The starting design is a nanobody against UPF0225 protein YchJ from Methylophaga frappieri. Its CDR3 loop lies against a largely aromatic patch of the target, with CDR1, CDR2 and some framework residues touching the surrounding surface. All structures and binding outcomes here come from computation, not from measurement.

Target: MATQLMRARYSAFTLGKIDFLLQTLHPDKRQPDDREHLETICATTTWLGLTILANTQQTDTASVEFVAFYDDSPLGQLHERSQFTYETGLWFYRDGLILPPVSLPRNAVCLCGSGLKFKRCHGR

Starting design: QVQLQESGGGLVQPGGSLRLSCAASGSDLSQFVVGWYRQPPGKQREWVATITRKDEAAYADSVKGRFAISRDNAKNTVYLQMNDLKPEDTAVYYCNAELYDHRSWGQGTQVTVSS

Predicted starting complex, target first:
Amino acid sequence: MATQLMRARYSAFTLGKIDFLLQTLHPDKRQPDDREHLETICATTTWLGLTILANTQQTDTASVEFVAFYDDSPLGQLHERSQFTYETGLWFYRDGLILPPVSLPRNAVCLCGSGLKFKRCHGR
Amino acid sequence: QVQLQESGGGLVQPGGSLRLSCAASGSDLSQFVVGWYRQPPGKQREWVATITRKDEAAYADSVKGRFAISRDNAKNTVYLQMNDLKPEDTAVYYCNAELYDHRSWGQGTQVTVSS
Repeated sequence: MATQLMRARYSAFTLGKIDFLLQTLHPDKRQPDDREHLETICATTTWLGLTILANTQQTDTASVEFVAFYDDSPLGQLHERSQFTYETGLWFYRDGLILPPVSLPRNAVCLCGSGLKFKRCHGR
Repeated sequence: QVQLQESGGGLVQPGGSLRLSCAASGSDLSQFVVGWYRQPPGKQREWVATITRKDEAAYADSVKGRFAISRDNAKNTVYLQMNDLKPEDTAVYYCNAELYDHRSWGQGTQVTVSS
């Protein structure tokens, strides 16, 4: 399932599993410097959470829309609709469209795990 | 989608200087890790410099002390200041912007160092 691959790739970004990220990228989208790119992102980004917003799946294609947050000031957010293809018994990630940020409630508990409200932590 | 446009390339004599610009539209470049790469004639594209979202810079050994990467978030632009240019710096220079599984490349700008 494409949503399972999407979640696994998110986990790989959080854990620095570069080989998994390379293997699950569709061969048509691979570039010679992909390893360096993924190493840099994993080294410079601390992910705080993932929410899948929508999923559309056909036999050989899928679209997964999600929002992911990363530890930055102000709070980092990636809202993306990602495209996947099923080929030779495997799902592959192809590319994604970055979408406008989603709104976060100011009084909600901050995603960093501090126990502070968003307005007192990453929403200052 | 973030779109990138390089500029500032040209012909320069050895020992000269150029400043490359990577201007972004469609997204706030401050959210991205930005890099400069170059492709010398007949060779593969190689990494030159990177600037993180926290403005920490890193450089390839071949350009350390001669090149400086910087970011101007008000102009949504990243720069590469190139000093003491050498013939081996001749290449098409590309910027790229990276966030998670997303990466975008500019079209490239030609830098030629020749006497």

Residues are numbered sequentially along each chain, not by an antibody scheme. Each trial mutates the parent, the best design so far, and is compared with it.

## Trial 1: R53E, D101P, R103Q

Binder Arg53 hydrogen-bonds to target Thr44 and Thr45, Asp101 to target Tyr93, and Arg103 forms salt bridges with target Asp33 and Asp34. Replacing all three has a strongly negative predicted effect. The variant cannot be placed reliably on the target. Losing two positive charges near acidic residues may hurt, as may proline's constraint on the loop.

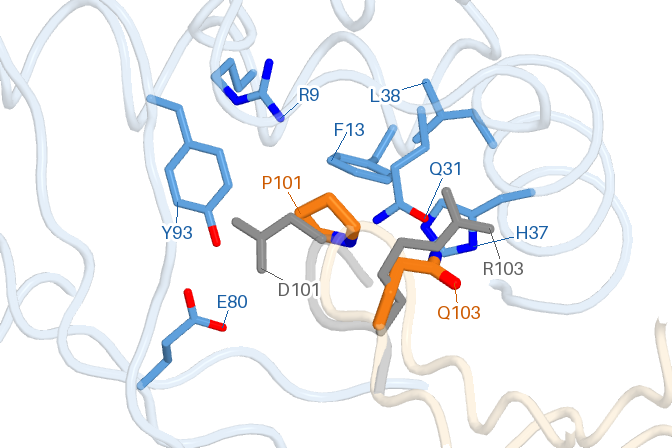
Binder mutations D101P and R103Q are overlaid on the parent's pose, with old side chains gray, new ones orange and target residues, including Phe13, His37 and Tyr93, blue. Throughout, dashed lines are the polar contacts of just the one model drawn; some don't hold up in repeat predictions, and the text doesn't count them.

## Trial 2: R53Q, L99H, D101G

Binder Arg53 and Asp101 change again, now with Leu99, which rests against target Tyr70 and Leu78. The predicted effect is negative, and the starting design remains the parent. The variant's pose is uncertain, but polar histidine may suit that hydrophobic spot poorly, and glycine may loosen CDR3.

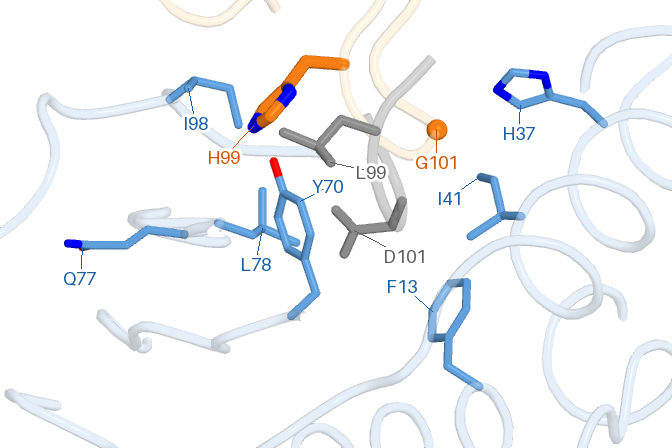
Binder mutations D101G and L99H appear with target Phe13, Tyr70 and Leu78.

## Trial 3: N96R, E98L

Binder Asn96 has no lasting target contact, while Glu98 hydrogen-bonds to target His37 and touches Ile41. The predicted effect is strongly positive, and this variant becomes the parent.

Arg96 forms salt bridges with target Asp33 and Glu36, and Leu98 lies along the same helix at His37, Thr40 and Ile41. Binder Asp101 also gains a salt bridge to target Arg9. The pair probably matches the helix better, with positive charge at its acidic end and hydrocarbon further along, though neither mutation is tested alone.

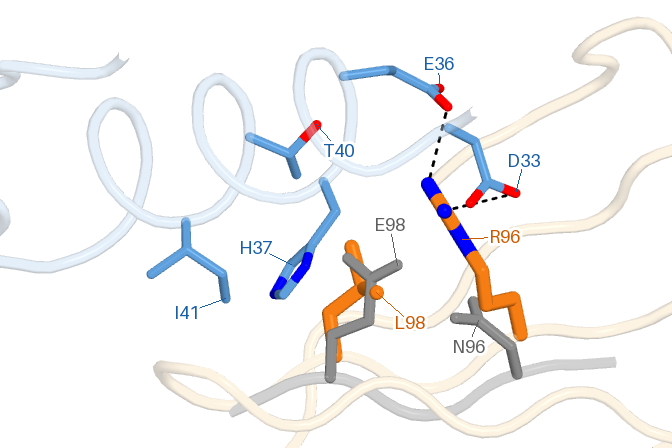
Binder mutations E98L and N96R are shown with target Asp33, Glu36, His37, Thr40 and Ile41.

## Trial 4: R53W, Y100M

In this parent, binder Arg53 also pairs with target Asp72, and Tyr100 sits among target Phe13, Trp47, Phe66 and Leu78. Together the mutations have a negative predicted effect. Met100 keeps those neighbours, but Trp53 leans on target Thr45, Tyr70 and Asp72 without arginine's hydrogen bonds or salt bridge. Those missing bonds may account for the decline.

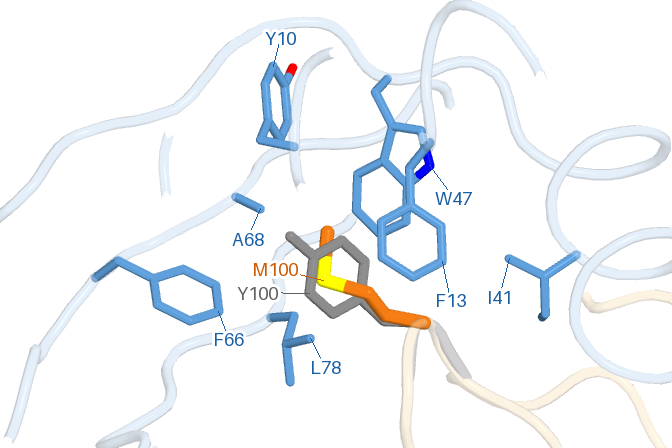
Binder mutation Y100M is seen among target Phe13, Trp47, Phe66 and Leu78.

## Trial 5: S30R, R53W, R103K

Binder Ser30 makes no regular contact, Arg53 bonds to target Thr44, Thr45 and Asp72, and Arg103 pairs with target Asp34. The predicted effect is about neutral, so the parent stays. Arg30 finds no partner and Trp53 again lacks polar bonds, while Lys103 bridges to both target Asp33 and Asp34. Gains and losses may cancel.

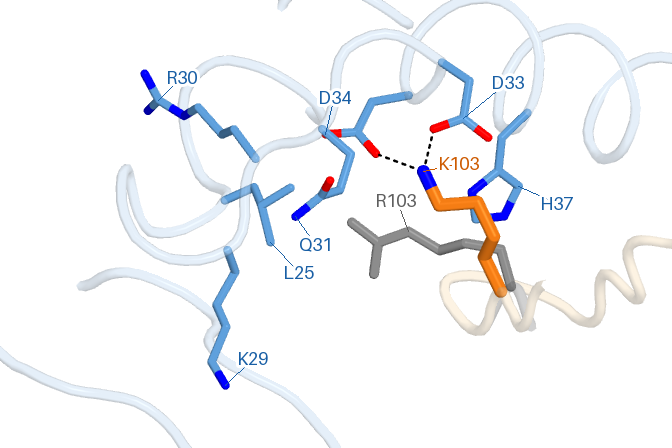
Binder mutation R103K appears with target Asp33, Asp34 and His37.

## Trial 6: L98F, L99I, H102Q

Binder Leu98 lies on the target helix, Leu99 touches target Tyr70, and His102 hydrogen-bonds to target Glu80. The predicted effect is large and negative. All three replacements keep their neighbours, and Gln102 adds hydrogen bonds, so local contacts do not explain the result. The bulkier Phe98 might shift the binder, since salt bridges to target Glu36 and Asp72 disappear elsewhere.

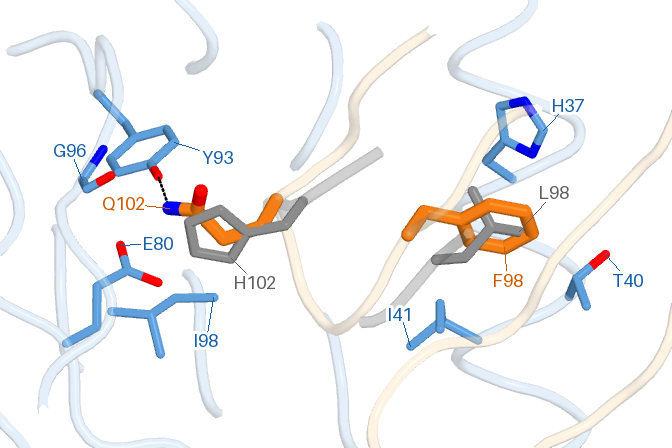
Binder mutations H102Q and L98F are shown with target His37, Ile41, Glu80 and Tyr93.

## Trial 7: R96K, L99K

Lysine replaces both binder Arg96, the partner of target Asp33 and Glu36, and Leu99, beside target Tyr70. The prediction is strongly negative, and no dependable pose emerges. Position 96 keeps its charge, but position 99 acquires one in a hydrophobic setting, which is plausibly costly.

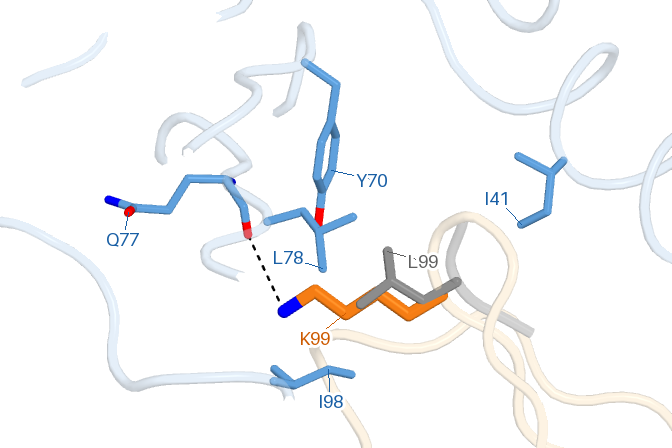
Binder mutation L99K is drawn with target Ile41, Tyr70 and Leu78.

## Trial 8: T52I, R53S, R96Y

Binder Thr52 only grazes target Thr44, whereas Arg53 and Arg96 both form salt bridges. These mutations have a large negative predicted effect, leaving the binder's placement unresolved. Neither serine nor tyrosine can supply a positive charge, so the likely cost is weaker attraction at two acidic sites at once.

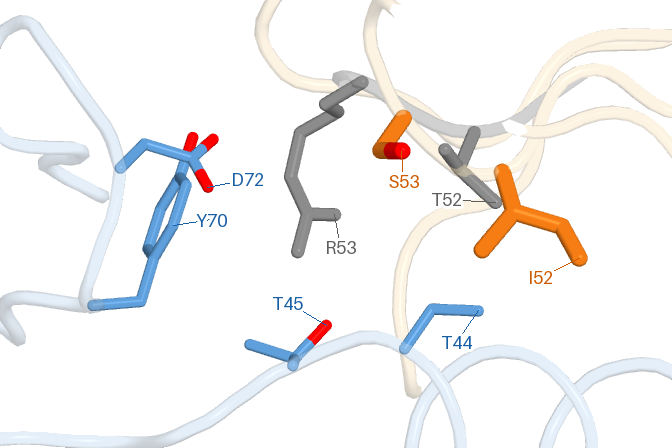
Binder mutations R53S and T52I are overlaid on the parent's pose beside target Thr44, Thr45, Tyr70 and Asp72.

## Trial 9: R96K, D101N

Binder Arg96 pairs with target Asp33 and Glu36, and binder Asp101 with target Arg9. The predicted effect is negative. Lys96 keeps both salt bridges, while Asn101 makes only a hydrogen bond to Arg9. This suggests that the charge at 101 matters, although lysine may also be an imperfect substitute at 96.

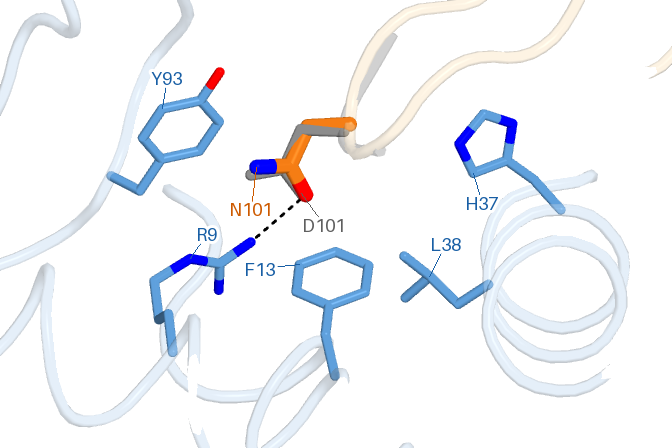
Binder mutation D101N appears with target Arg9, Phe13 and Tyr93.

## Trial 10: R53M, D101S, R103Y

Binder Arg53, Asp101 and Arg103 form salt bridges with target Asp72, Arg9 and Asp34, respectively. Changing them gives a strongly negative prediction. Met53 still touches target Tyr70 and Asp72, Ser101 hydrogen-bonds to target Tyr93, and Tyr103 to target Asp34. Such contacts apparently cannot replace three charge pairs.

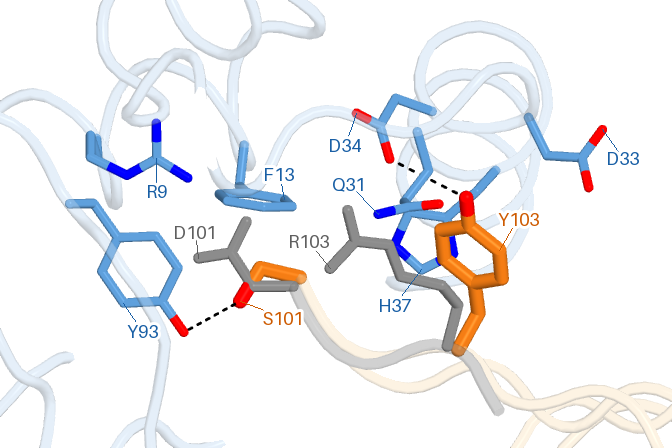
Binder mutations R103Y and D101S are shown with target Arg9, Asp34, His37 and Tyr93.

## Trial 11: R53L, Y100L, R103H

The same two binder arginines change alongside Tyr100, which occupies the aromatic pocket and makes a backbone hydrogen bond to target His37. The predicted effect is strongly negative. Leu100 stays in the pocket without that bond, Leu53 touches only target Tyr70, and His103 only target His37. The loss of polar bonds at all three sites is the probable cause.

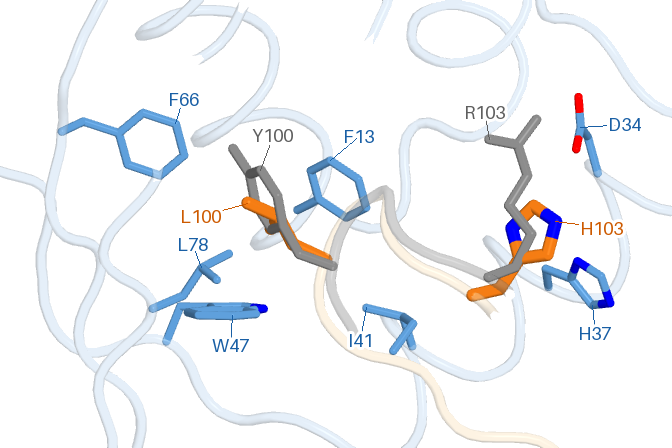
Binder mutations Y100L and R103H are drawn with target Phe13, Asp34, His37 and Trp47.

## Trial 12: S30R, Q31R, Y100M

Binder Ser30 has no stable partner, binder Gln31 hydrogen-bonds to the backbone of target Gln77, and Tyr100 fills the pocket. The predicted effect is positive, and all three mutations pass into the new parent.

Arg30 remains unengaged, Arg31 keeps the backbone bond, and Met100 adds target Tyr10 to its pocket contacts. Flexible methionine may fit well, and the arginines may add long-range attraction to this acidic surface. Y100M also appears in the unfavorable trial 4, so it cannot take the credit alone.

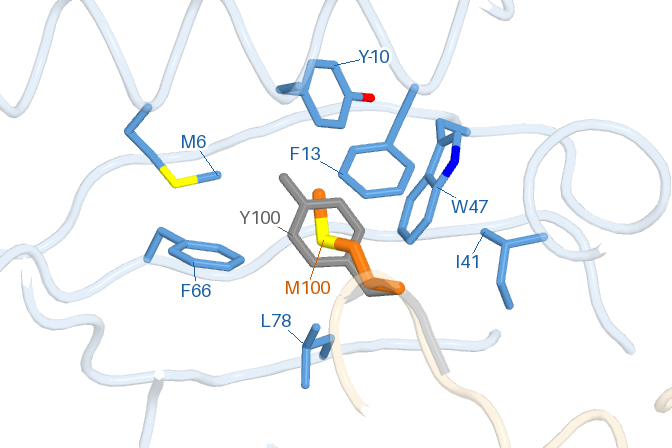
Binder mutation Y100M is seen with target Tyr10, Phe13, Trp47, Phe66 and Leu78.

## Trial 13: R53W, E56R, L99I

Binder Arg53 bonds to target Thr44, Thr45 and Asp72, Glu56 has no consistent contact, and Leu99 touches target Tyr70 and Leu78. The combination has a positive predicted effect and becomes the parent.

Trp53 gives up the salt bridge but, unlike in trials 4 and 5, hydrogen-bonds to target Thr45 and the Thr44 backbone. Ile99 additionally reaches target Trp47. Arg56 makes no steady contact, though its charge may help from a distance. R53W and L99I both occur in earlier rejected variants, so a rejected combination need not rule out its parts.

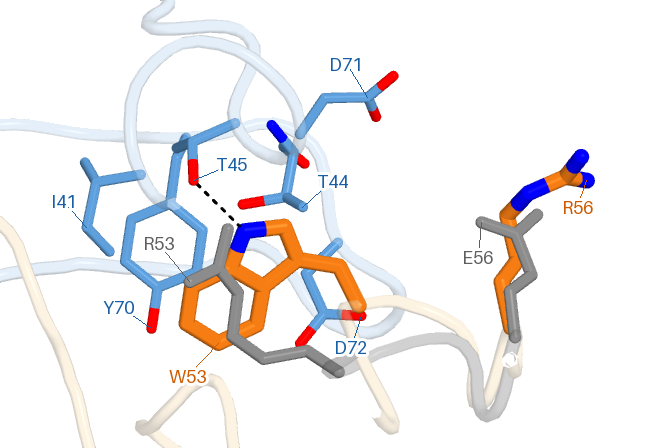
Binder mutations R53W and E56R appear with target Thr44, Thr45, Tyr70 and Asp72.

## Trial 14: H102L, R103K

Binder His102 hydrogen-bonds to target Glu80, and Arg103 pairs with target Asp33 and Asp34. The prediction is essentially unchanged, and the parent is retained. Leu102 loses the hydrogen bond but covers the same surface, while Lys103 preserves both salt bridges. Packing at 102 and positive charge at 103 seem sufficient here.

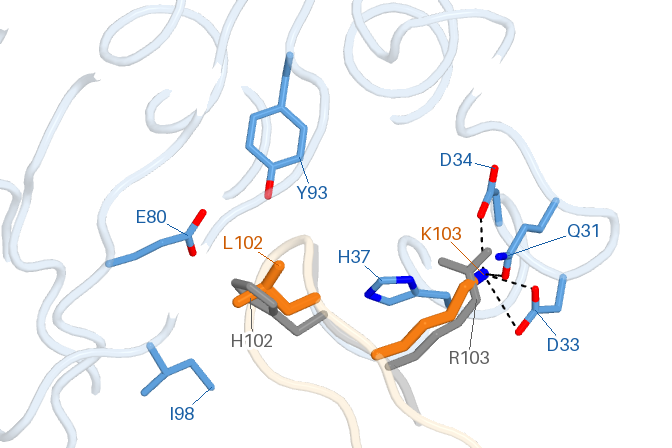
Binder mutations R103K and H102L are shown with target Asp33, Asp34, Glu80 and Ile98.

## Trial 15: R96K, D101Y, R103Y

Binder Arg96 and Arg103 engage target Asp33, Asp34 and Glu36 between them, while Asp101 pairs with target Arg9. A large negative effect is predicted. Lys96, Tyr101 and Tyr103 hydrogen-bond to target His37, Glu80 and Asp34, respectively, but none forms a salt bridge, which probably explains the drop.

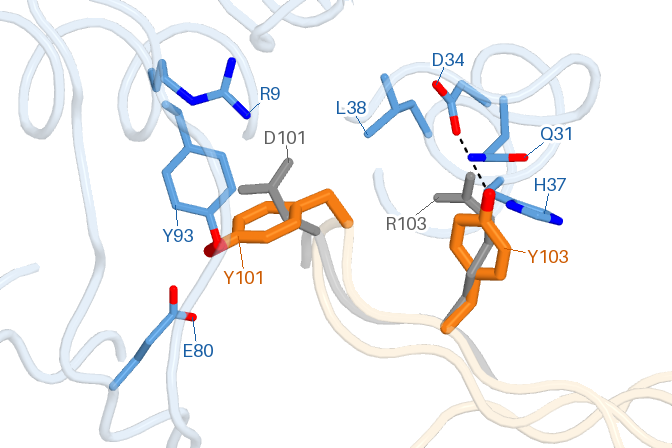
Binder mutations D101Y and R103Y are drawn with target Arg9, Asp34, His37 and Glu80.

## Trial 16: R31M, L98R, D101S

Binder Arg31 contacts target Tyr70 and Pro101, Leu98 rests on target His37 and Ile41, and Asp101 pairs with target Arg9. The predicted effect is strongly negative, with no trustworthy pose to inspect. Arginine may be too long and charged for the site at 98, and serine cannot form the salt bridge at 101.

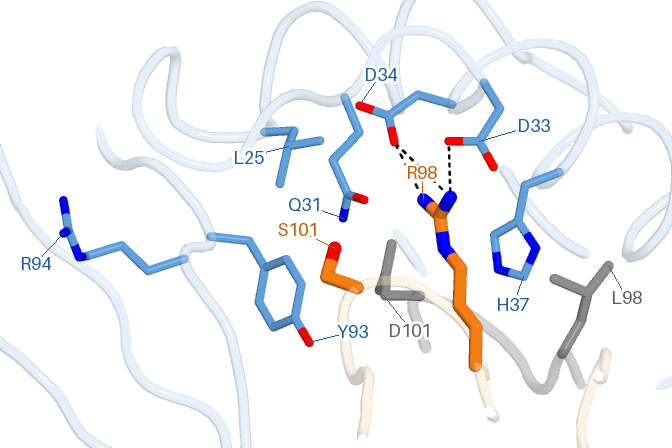
Binder mutations D101S and L98R appear with target Asp33, Asp34, His37 and Tyr93.

## The final design and what the target favors

The best design comes from trial 13 and carries S30R, Q31R, R53W, E56R, N96R, E98L, L99I and Y100M. Its predicted binding is far better than the starting design's, and its interface is modelled with confidence.

Final design: QVQLQESGGGLVQPGGSLRLSCAASGSDLRRFVVGWYRQPPGKQREWVATITWKDRAAYADSVKGRFAISRDNAKNTVYLQMNDLKPEDTAVYYCRALIMDHRSWGQGTQVTVSS

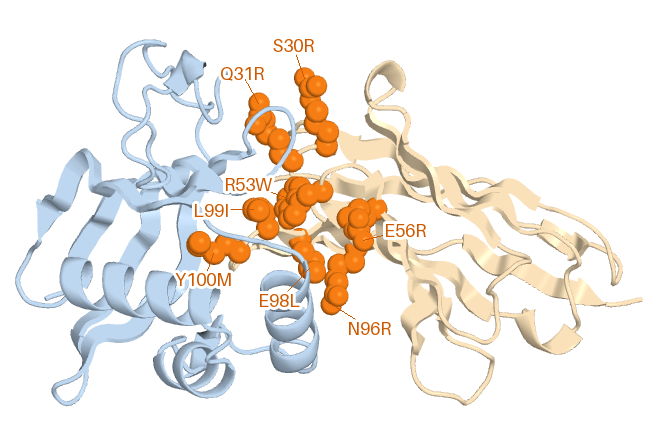
The final complex shows the target in pale blue and the binder in pale orange, with side chains that differ from the start as orange spheres.

Because mutations always come in groups, the preferences at single positions are inferences. The predictions favor a CDR3 with a hydrophobic centre: Leu98 against target His37 and Ile41, leucine or isoleucine at 99 by target Tyr70, and methionine or tyrosine at 100 among target Phe13, Trp47, Phe66 and Leu78.

Around that centre, they favor matched charges: binder Arg96 for target Asp33 and Glu36, arginine or lysine at 103 for target Asp33 and Asp34, and Asp101 for target Arg9. In CDR2, position 53 suits arginine or, in some contexts, tryptophan, ideally hydrogen-bonded to target Thr44 and Thr45. Arginines at binder positions 30, 31 and 56 accompany predicted gains, though their role is less clear.

The predictions disfavor charged residues at 98, polar or charged residues at 99, and uncharged replacements at 96, 101 or 103. Every variant that replaces binder Asp101 is predicted to bind worse than its parent.